Researcher: Which surface of the target, deoxyuridine 5'-triphosphate nucleotidohydrolase, does this 87-residue helical minibinder cover?

Target: MADQDLQNLRPATQTVQKRPSTSDLQTNDAKKLKTPIDNGAVSETTVPLQIKKLVANARLPTRGSAAAAGWDLCSAEDTVIEAGQRKLVSTGLAMAIPGGCYGRVAPRSGLAVKHGINTGAGVIDADYRGEVKVVLFNFGDQKFEIKEGDRIAQLILERIYVPELQEVEVLEESVRGAGGFGSTGN

Starting binder: DEEYEELARTPEGRRQLAAVSFRHLERNIRRQAERAGNRLTEEQFERLRQMARRMLAVLAVNGGLPPEELAEFERAIRELIEELRNQ

In silico complex, binder last:
Amino acid sequence: MADQDLQNLRPATQTVQKRPSTSDLQTNDAKKLKTPIDNGAVSETTVPLQIKKLVANARLPTRGSAAAAGWDLCSAEDTVIEAGQRKLVSTGLAMAIPGGCYGRVAPRSGLAVKHGINTGAGVIDADYRGEVKVVLFNFGDQKFEIKEGDRIAQLILERIYVPELQEVEVLEESVRGAGGFGSTGN
Amino acid sequence: DEEYEELARTPEGRRQLAAVSFRHLERNIRRQAERAGNRLTEEQFERLRQMARRMLAVLAVNGGLPPEELAEFERAIRELIEELRNQ
Repeated sequence: MADQDLQNLRPATQTVQKRPSTSDLQTNDAKKLKTPIDNGAVSETTVPLQIKKLVANARLPTRGSAAAAGWDLCSAEDTVIEAGQRKLVSTGLAMAIPGGCYGRVAPRSGLAVKHGINTGAGVIDADYRGEVKVVLFNFGDQKFEIKEGDRIAQLILERIYVPELQEVEVLEESVRGAGGFGSTGN
Repeated sequence: DEEYEELARTPEGRRQLAAVSFRHLERNIRRQAERAGNRLTEEQFERLRQMARRMLAVLAVNGGLPPEELAEFERAIRELIEELRNQ
């Protein structure tokens, strides 16, 4: 698997040729209009991402464009990640992820492609109020230097559905499975 | 940086990012072996392949490694490099 996937690595040039990013703008910005006053209709689109700086030099998360999937997270420190090592890097931020979501810490794709820098610890729960730290791993063969203010990861808010569990003895067949002509029916 | 943003948005793009990350790891390990004047044994190659499979599975889905898996990767990589220096 990995060997075959490695041989398809030409994404940078192909990605540059396909930059039609404007189609994503129409929904998110409309939902971010003015803070709602309606106490009964709070949704993920009307609840802000509250941020607290824990140190004076922390940088607020920023979006690269209105269509960007997430916010850039910045380092609050100067540090170095040696080749083959991981390091926990401070952002100096705490946040209140809106209910019904979690925060995913994802790599900046350019750092992964150019320098082999990836992220770990991808989930921030909605009730977490500690400092957000980014675990970075240097898969590359050279040390990677980080300066205060450098963008080291991105934060993506993802909706989750957390229903109540219900144990059943029998599962209802799906339309496809209930047709009697699908798979084995196991 | 902007030219790569689309890769992180799809499962396929995240799979490509995972493959790139493994390429960097493989280059690092081979470079360490060359510096030590050694070659990887078949057992060491298999350990590297197992790391590649786990890396691809976890990185492609999540875009990052859980903390406990990241610590295991760091330990496994460190041990392999130390073995290459001492054999």

Modeller: It covers the target's short helix around S109 and V113, the strands bearing R86, N118 and F137, and the loop from F139 to D141. Every structure and binding effect here is a prediction, a plausible guess with no measurement behind it.

Researcher: How does affinity respond to Y to F at position 4 with L to Q at position 25?

Modeller: Predicted affinity falls, and no reliable pose emerges. Binder Y4 lies against the target's short helix, and L25 against target F139. Losing the hydroxyl or putting a polar amide beside that ring could each be responsible.

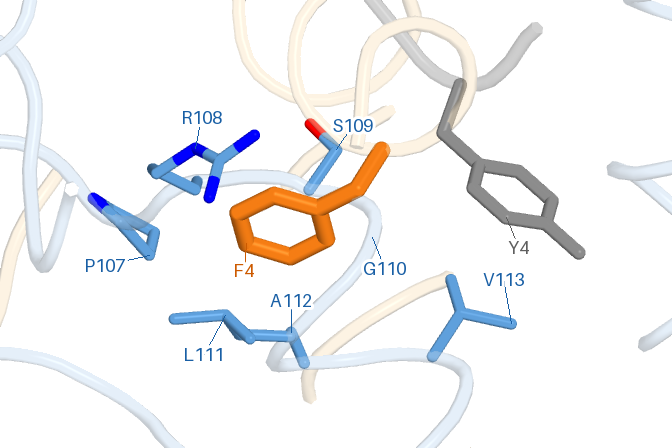
Y to F at position 4 near target S109 and V113, with old side chains gray, new ones orange and target residues blue. These views use one predicted model apiece and draw its polar contacts as dashes; the text goes by what most predictions agree on, which may be fewer bonds.

Researcher: How do L to I at position 25 and R to S at position 27 change engagement?

Modeller: They weaken predicted engagement, leaving the pose uncertain. Isoleucine branches nearer the backbone and may fit target F139 poorly, while serine probably cannot reach target D141 as arginine does.

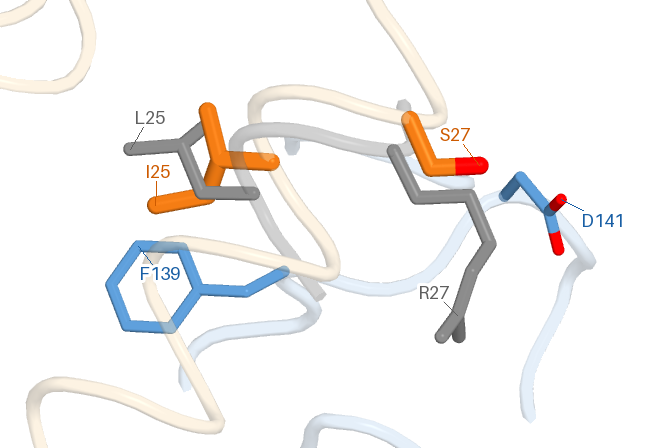
L to I at position 25 and R to S at position 27, with target F139 and D141.

Researcher: Are E to T at position 3 and L to Y at position 7 an improvement or a regression?

Modeller: A predicted regression, with no dependable pose. Binder E3 has no lasting contact and L7 only grazes target S109 and V113, so the contacts explain little.

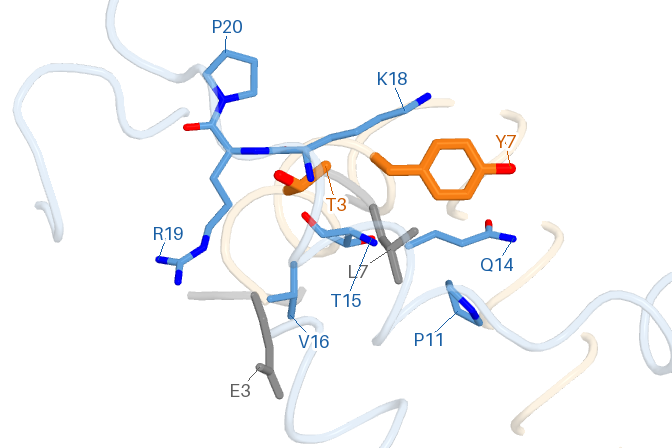
L to Y at position 7 and E to T at position 3, with target residues including V16 and K18.

Researcher: Is binding worse with A to W at position 8, E to D at position 68 and A to E at position 71?

Modeller: No, it is predicted to be better, and this becomes the working design. Binder A8 hardly meets the target, whereas W8, in a shifted pose, rests on target A69, A106, P107 and I156. Covering that nonpolar patch plausibly helps, though the replacements are not separated. Binder E71 also leans on target R86, while D68 stays free.

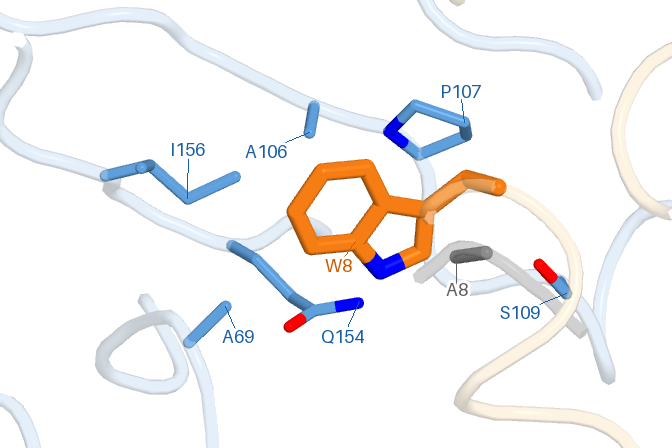
A to W at position 8, with target A69, A106, P107 and I156.

Researcher: Gain or loss from Q to A at position 50 and M to L at position 55?

Modeller: A predicted gain, so both stay. Binder position 50 remains out of contact, and leucine takes over methionine's place against target F139 as the pose shifts. Its less flexible side chain may suit the ring, or alanine may steady the binder's third helix.

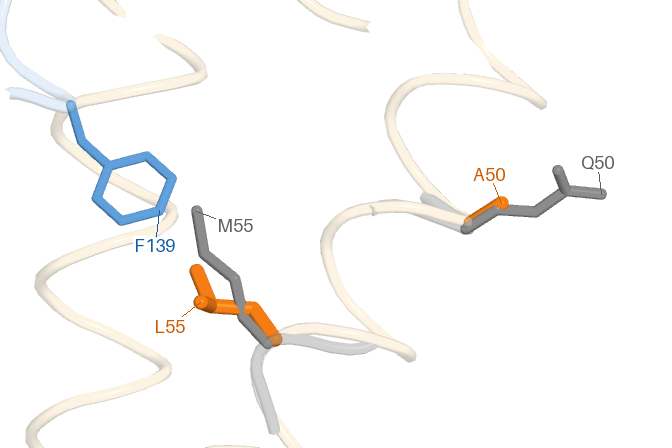
M to L at position 55 and Q to A at position 50, with target F139.

Researcher: Would ordering E to Y at position 5 with A to G at position 52 give me a better binder?

Modeller: Yes, by prediction, and both carry forward. Binder position 5 trades a salt bridge with target R108 and hydrogen bonds to S109 and G110 for a backbone hydrogen bond to Q154. Position 52 touches nothing. The shifted pose brings binder F73 onto target F137, which may outweigh the losses.

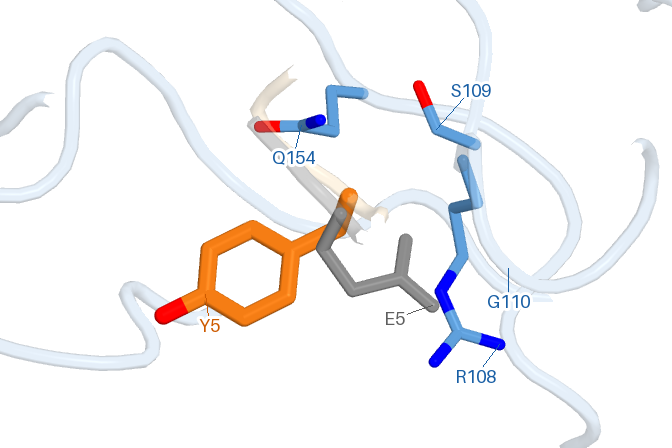
E to Y at position 5, with target R108, S109, G110 and Q154.

Researcher: What happens to affinity with E to M at positions 26 and 42?

Modeller: Predicted affinity falls. Neither binder position holds a steady target contact before or after, so the interface offers no clear explanation.

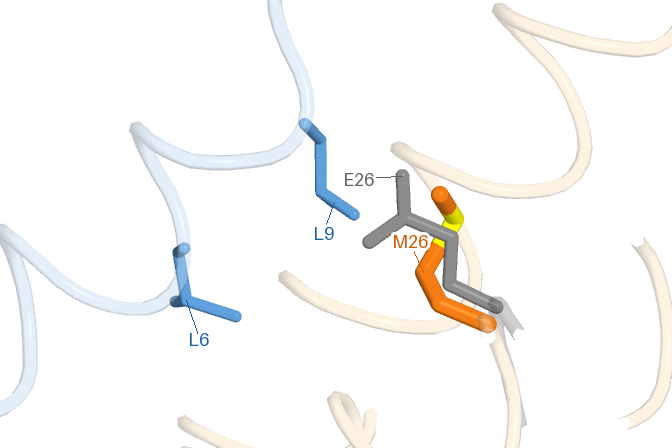
E to M at position 26, with target L6 and L9.

Researcher: What do T to S at position 10 and N to A at position 28 do to engagement?

Modeller: Predicted engagement weakens sharply, and the pose becomes unreliable. Binder T10 has no steady contact, but N28 hydrogen-bonds to the backbone of target G140. Alanine's side chain cannot, making it the likelier cause.

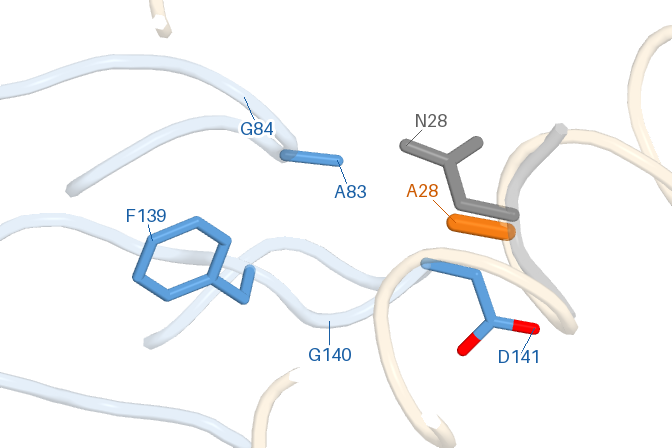
N to A at position 28, with target F139, G140 and D141.

Researcher: Improvement or regression from R to L at position 9 and L to F at position 65?

Modeller: A large predicted regression. Binder position 9 still touches target A69. F65 retains target F139 and the backbone pairing with A121, but loses that with T119. The pose shifts and binder W8 leaves target R104 and I156, perhaps because the bulkier ring displaces the binder.

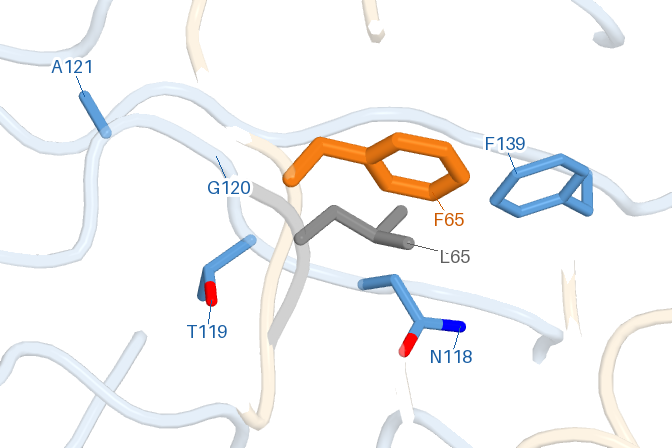
L to F at position 65, with target T119, A121 and F139.

Researcher: Is the mutant with T to I at position 10 and L to N at position 55 worse?

Modeller: Yes, far worse in the prediction, with no trustworthy pose. Binder T10 lies outside the interface, whereas a polar asparagine probably makes a poor substitute for leucine against target F139.

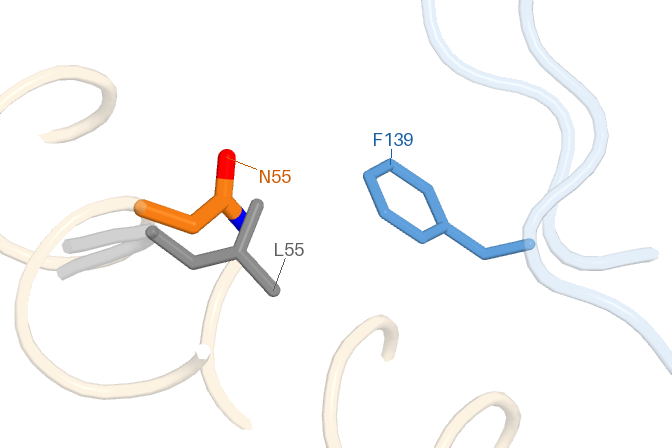
L to N at position 55, with target F139.

Researcher: Gain or loss from L to F at position 7 and N to Q at position 28?

Modeller: A large predicted loss, without a settled pose. Binder L7 now sits against target S109, where a ring may be too bulky. Glutamine keeps the amide at position 28, but its extra length may spoil the bond to target G140.

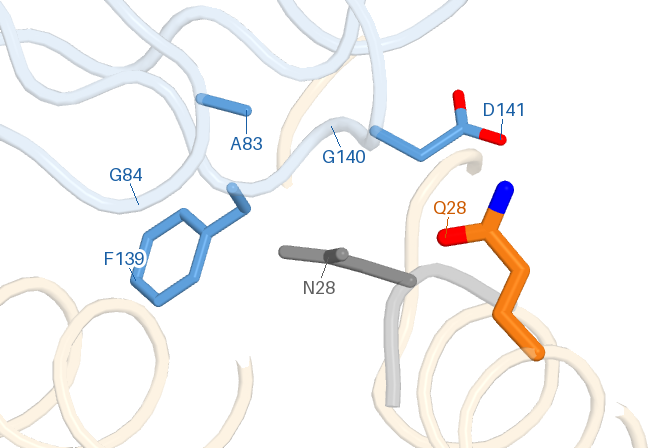
N to Q at position 28, with target G140 and D141.

Researcher: Would ordering E to D at position 6, L to A at position 55 and N to L at position 62 get me a better binder?

Modeller: No, a much worse one is predicted, its pose unresolved. Binder E6 only brushes target S109, and N62 has a backbone hydrogen bond to target R104. Alanine at 55 probably leaves a gap beside target F139, though any of these could contribute.

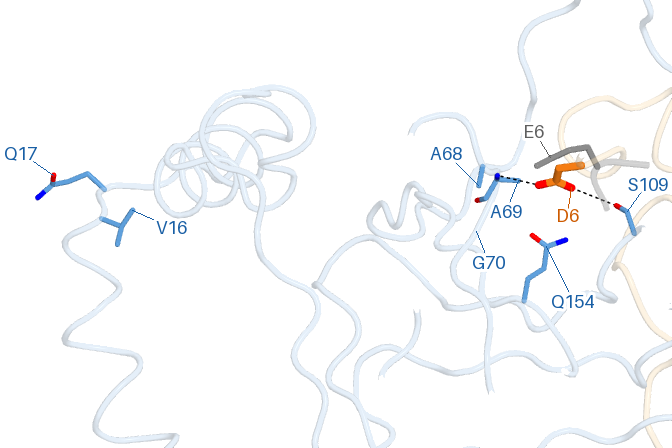
E to D at position 6, with target residues including A69 and S109.

Researcher: How does affinity change with R to K at position 9, R to F at position 49 and L to S at position 65?

Modeller: Predicted affinity falls steeply. Binder K9 loosens from target A69, and previously free position 49 meets target D5. S65 keeps the backbone pairing but loses target F139, while binder S21 loses its bond to target N118. Backbone pairing alone seems insufficient.

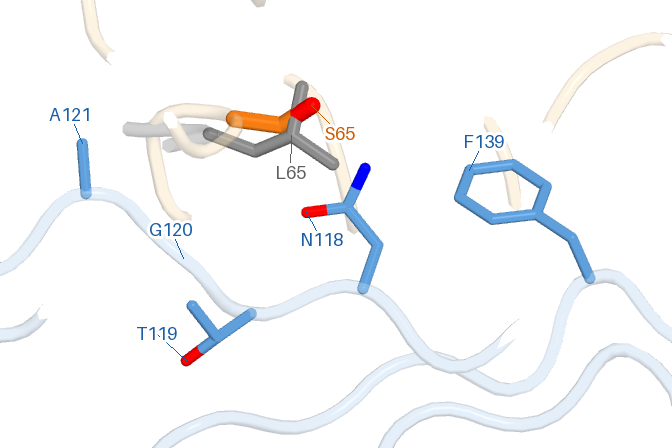
L to S at position 65, with target T119, A121 and F139.

Researcher: How is engagement affected by G to A at position 64 and E to R at position 72?

Modeller: Predicted engagement strengthens, and both enter the working design. Binder G64 only skims target T119 and A121, whereas alanine settles against A121, although binder N62 loses its bond to target R104. The methyl may fill a gap or stiffen the loop. Position 72 stays free, but its charge reversal could also matter.

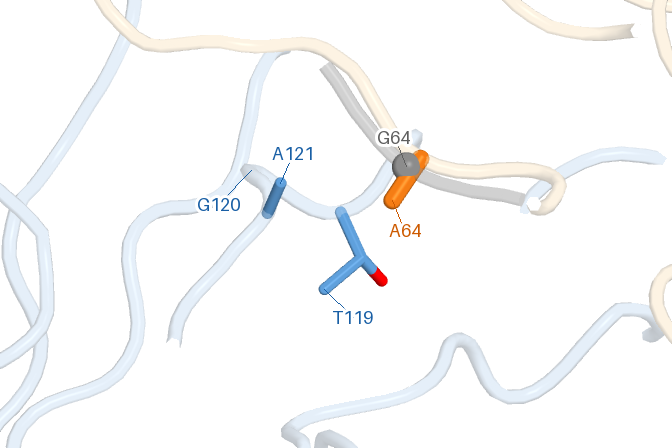
G to A at position 64, with target T119, G120 and A121.

Researcher: Are D to M at position 1, V to L at position 20 and P to R at position 66 an improvement or a regression?

Modeller: A large predicted regression. Binder position 1 moves from near target K114 onto R151, position 20 stays on V113, and position 66 still grazes A121. Binder H24 loses its hydrogen bond to the target's G116 backbone, possibly nudged by the larger leucine. Removing proline may also loosen the binder's loop.

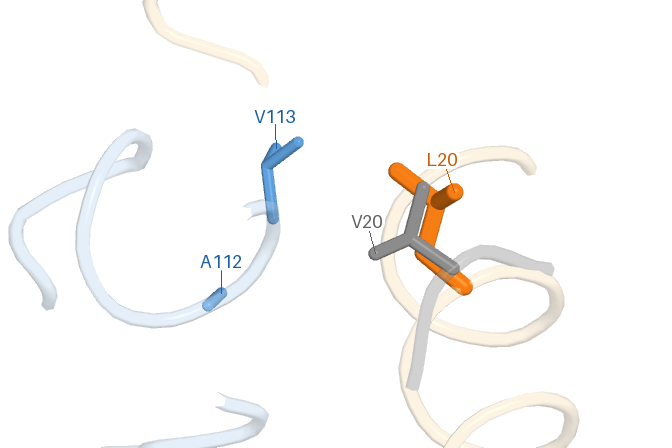
V to L at position 20, with target A112 and V113.

Researcher: Is binding worse with L to F at position 7 and L to V at position 55?

Modeller: Yes, it is predicted to be far worse, with no convincing pose. The ring may crowd target S109, and valine may fall short of target F139. Neither replacement appears alone, so the cause stays open.

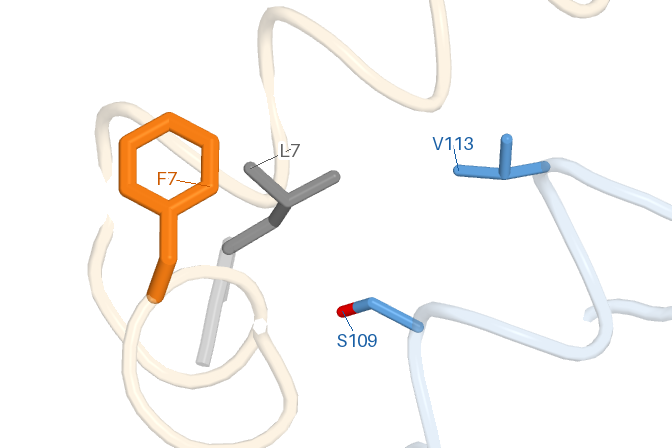
L to F at position 7, with target S109 and V113.

Researcher: Gain or loss from Y to Q at position 4, W to Y at position 8 and I to M at position 77?

Modeller: A predicted loss. Binder Q4 gives up target S109 and V113. Y8 hydrogen-bonds to target Q154 but loses R104, I156 and the bond to P107's backbone. M77 keeps target F137 and F139 and adds G84. Reduced aromatic coverage is a plausible cause.

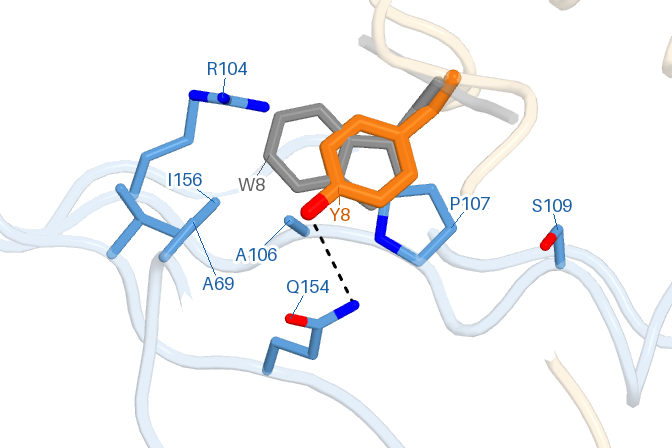
W to Y at position 8, with target R104, P107, Q154 and I156.

Researcher: Would ordering D to K at position 1 with E to Q at position 74 give me a better binder?

Modeller: No, the prediction is much worse. Binder position 1 loses only a glancing contact with target K114. Q74 still hydrogen-bonds to target R86 and touches F137, but loses the salt bridge, the bond to R86's backbone and contact with Q85. The negative charge probably matters.

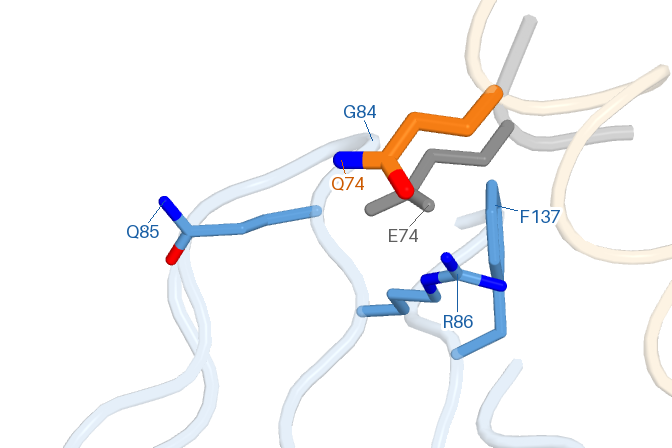
E to Q at position 74, with target Q85, R86 and F137.

Researcher: Which design is best overall, and what does this target want?

Modeller: The working design that gained A64 and R72, predicted to bind far better than the start, with a confident interface. It also carries Y5, W8, A50, G52, L55, D68 and E71.

Final binder: DEEYYELWRTPEGRRQLAAVSFRHLERNIRRQAERAGNRLTEEQFERLRAMGRRLLAVLAVNGALPPDELERFERAIRELIEELRNQ

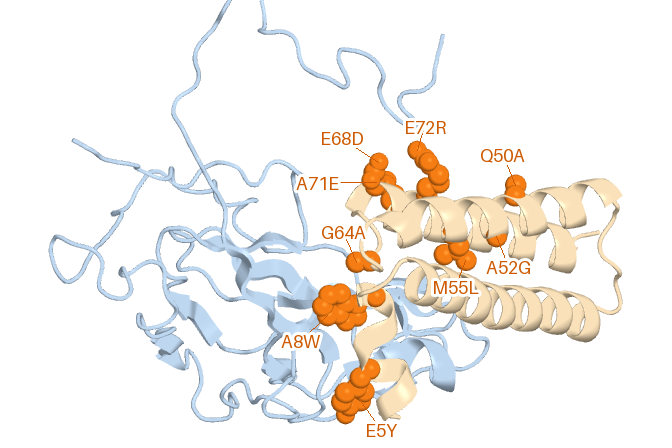
The whole final complex, target pale blue and binder pale orange, with side chains that differ from the start as orange spheres.

Modeller: Since replacements come in groups, individual preferences are inferences. The predictions favor nonpolar cover over target F137 and F139, from binder leucines at 25, 55, 65 and 70, plus F73 and I77. They favor tryptophan at 8 on the target's A106, P107 and I156 patch, with binder Y4, L7 and V20 along the short helix and a small alanine at 64 against target A121.

The favored polar anchors are binder S21 to target N118, H24 and N28 to the target's backbone, and L65's backbone to target T119 and A121. Charges pair binder R31 with target D141 and binder E74 with target R86. The predictions argue against rings at binder position 7, smaller or polar residues at 55, swapping L25, N28 or L65, and neutralizing E74.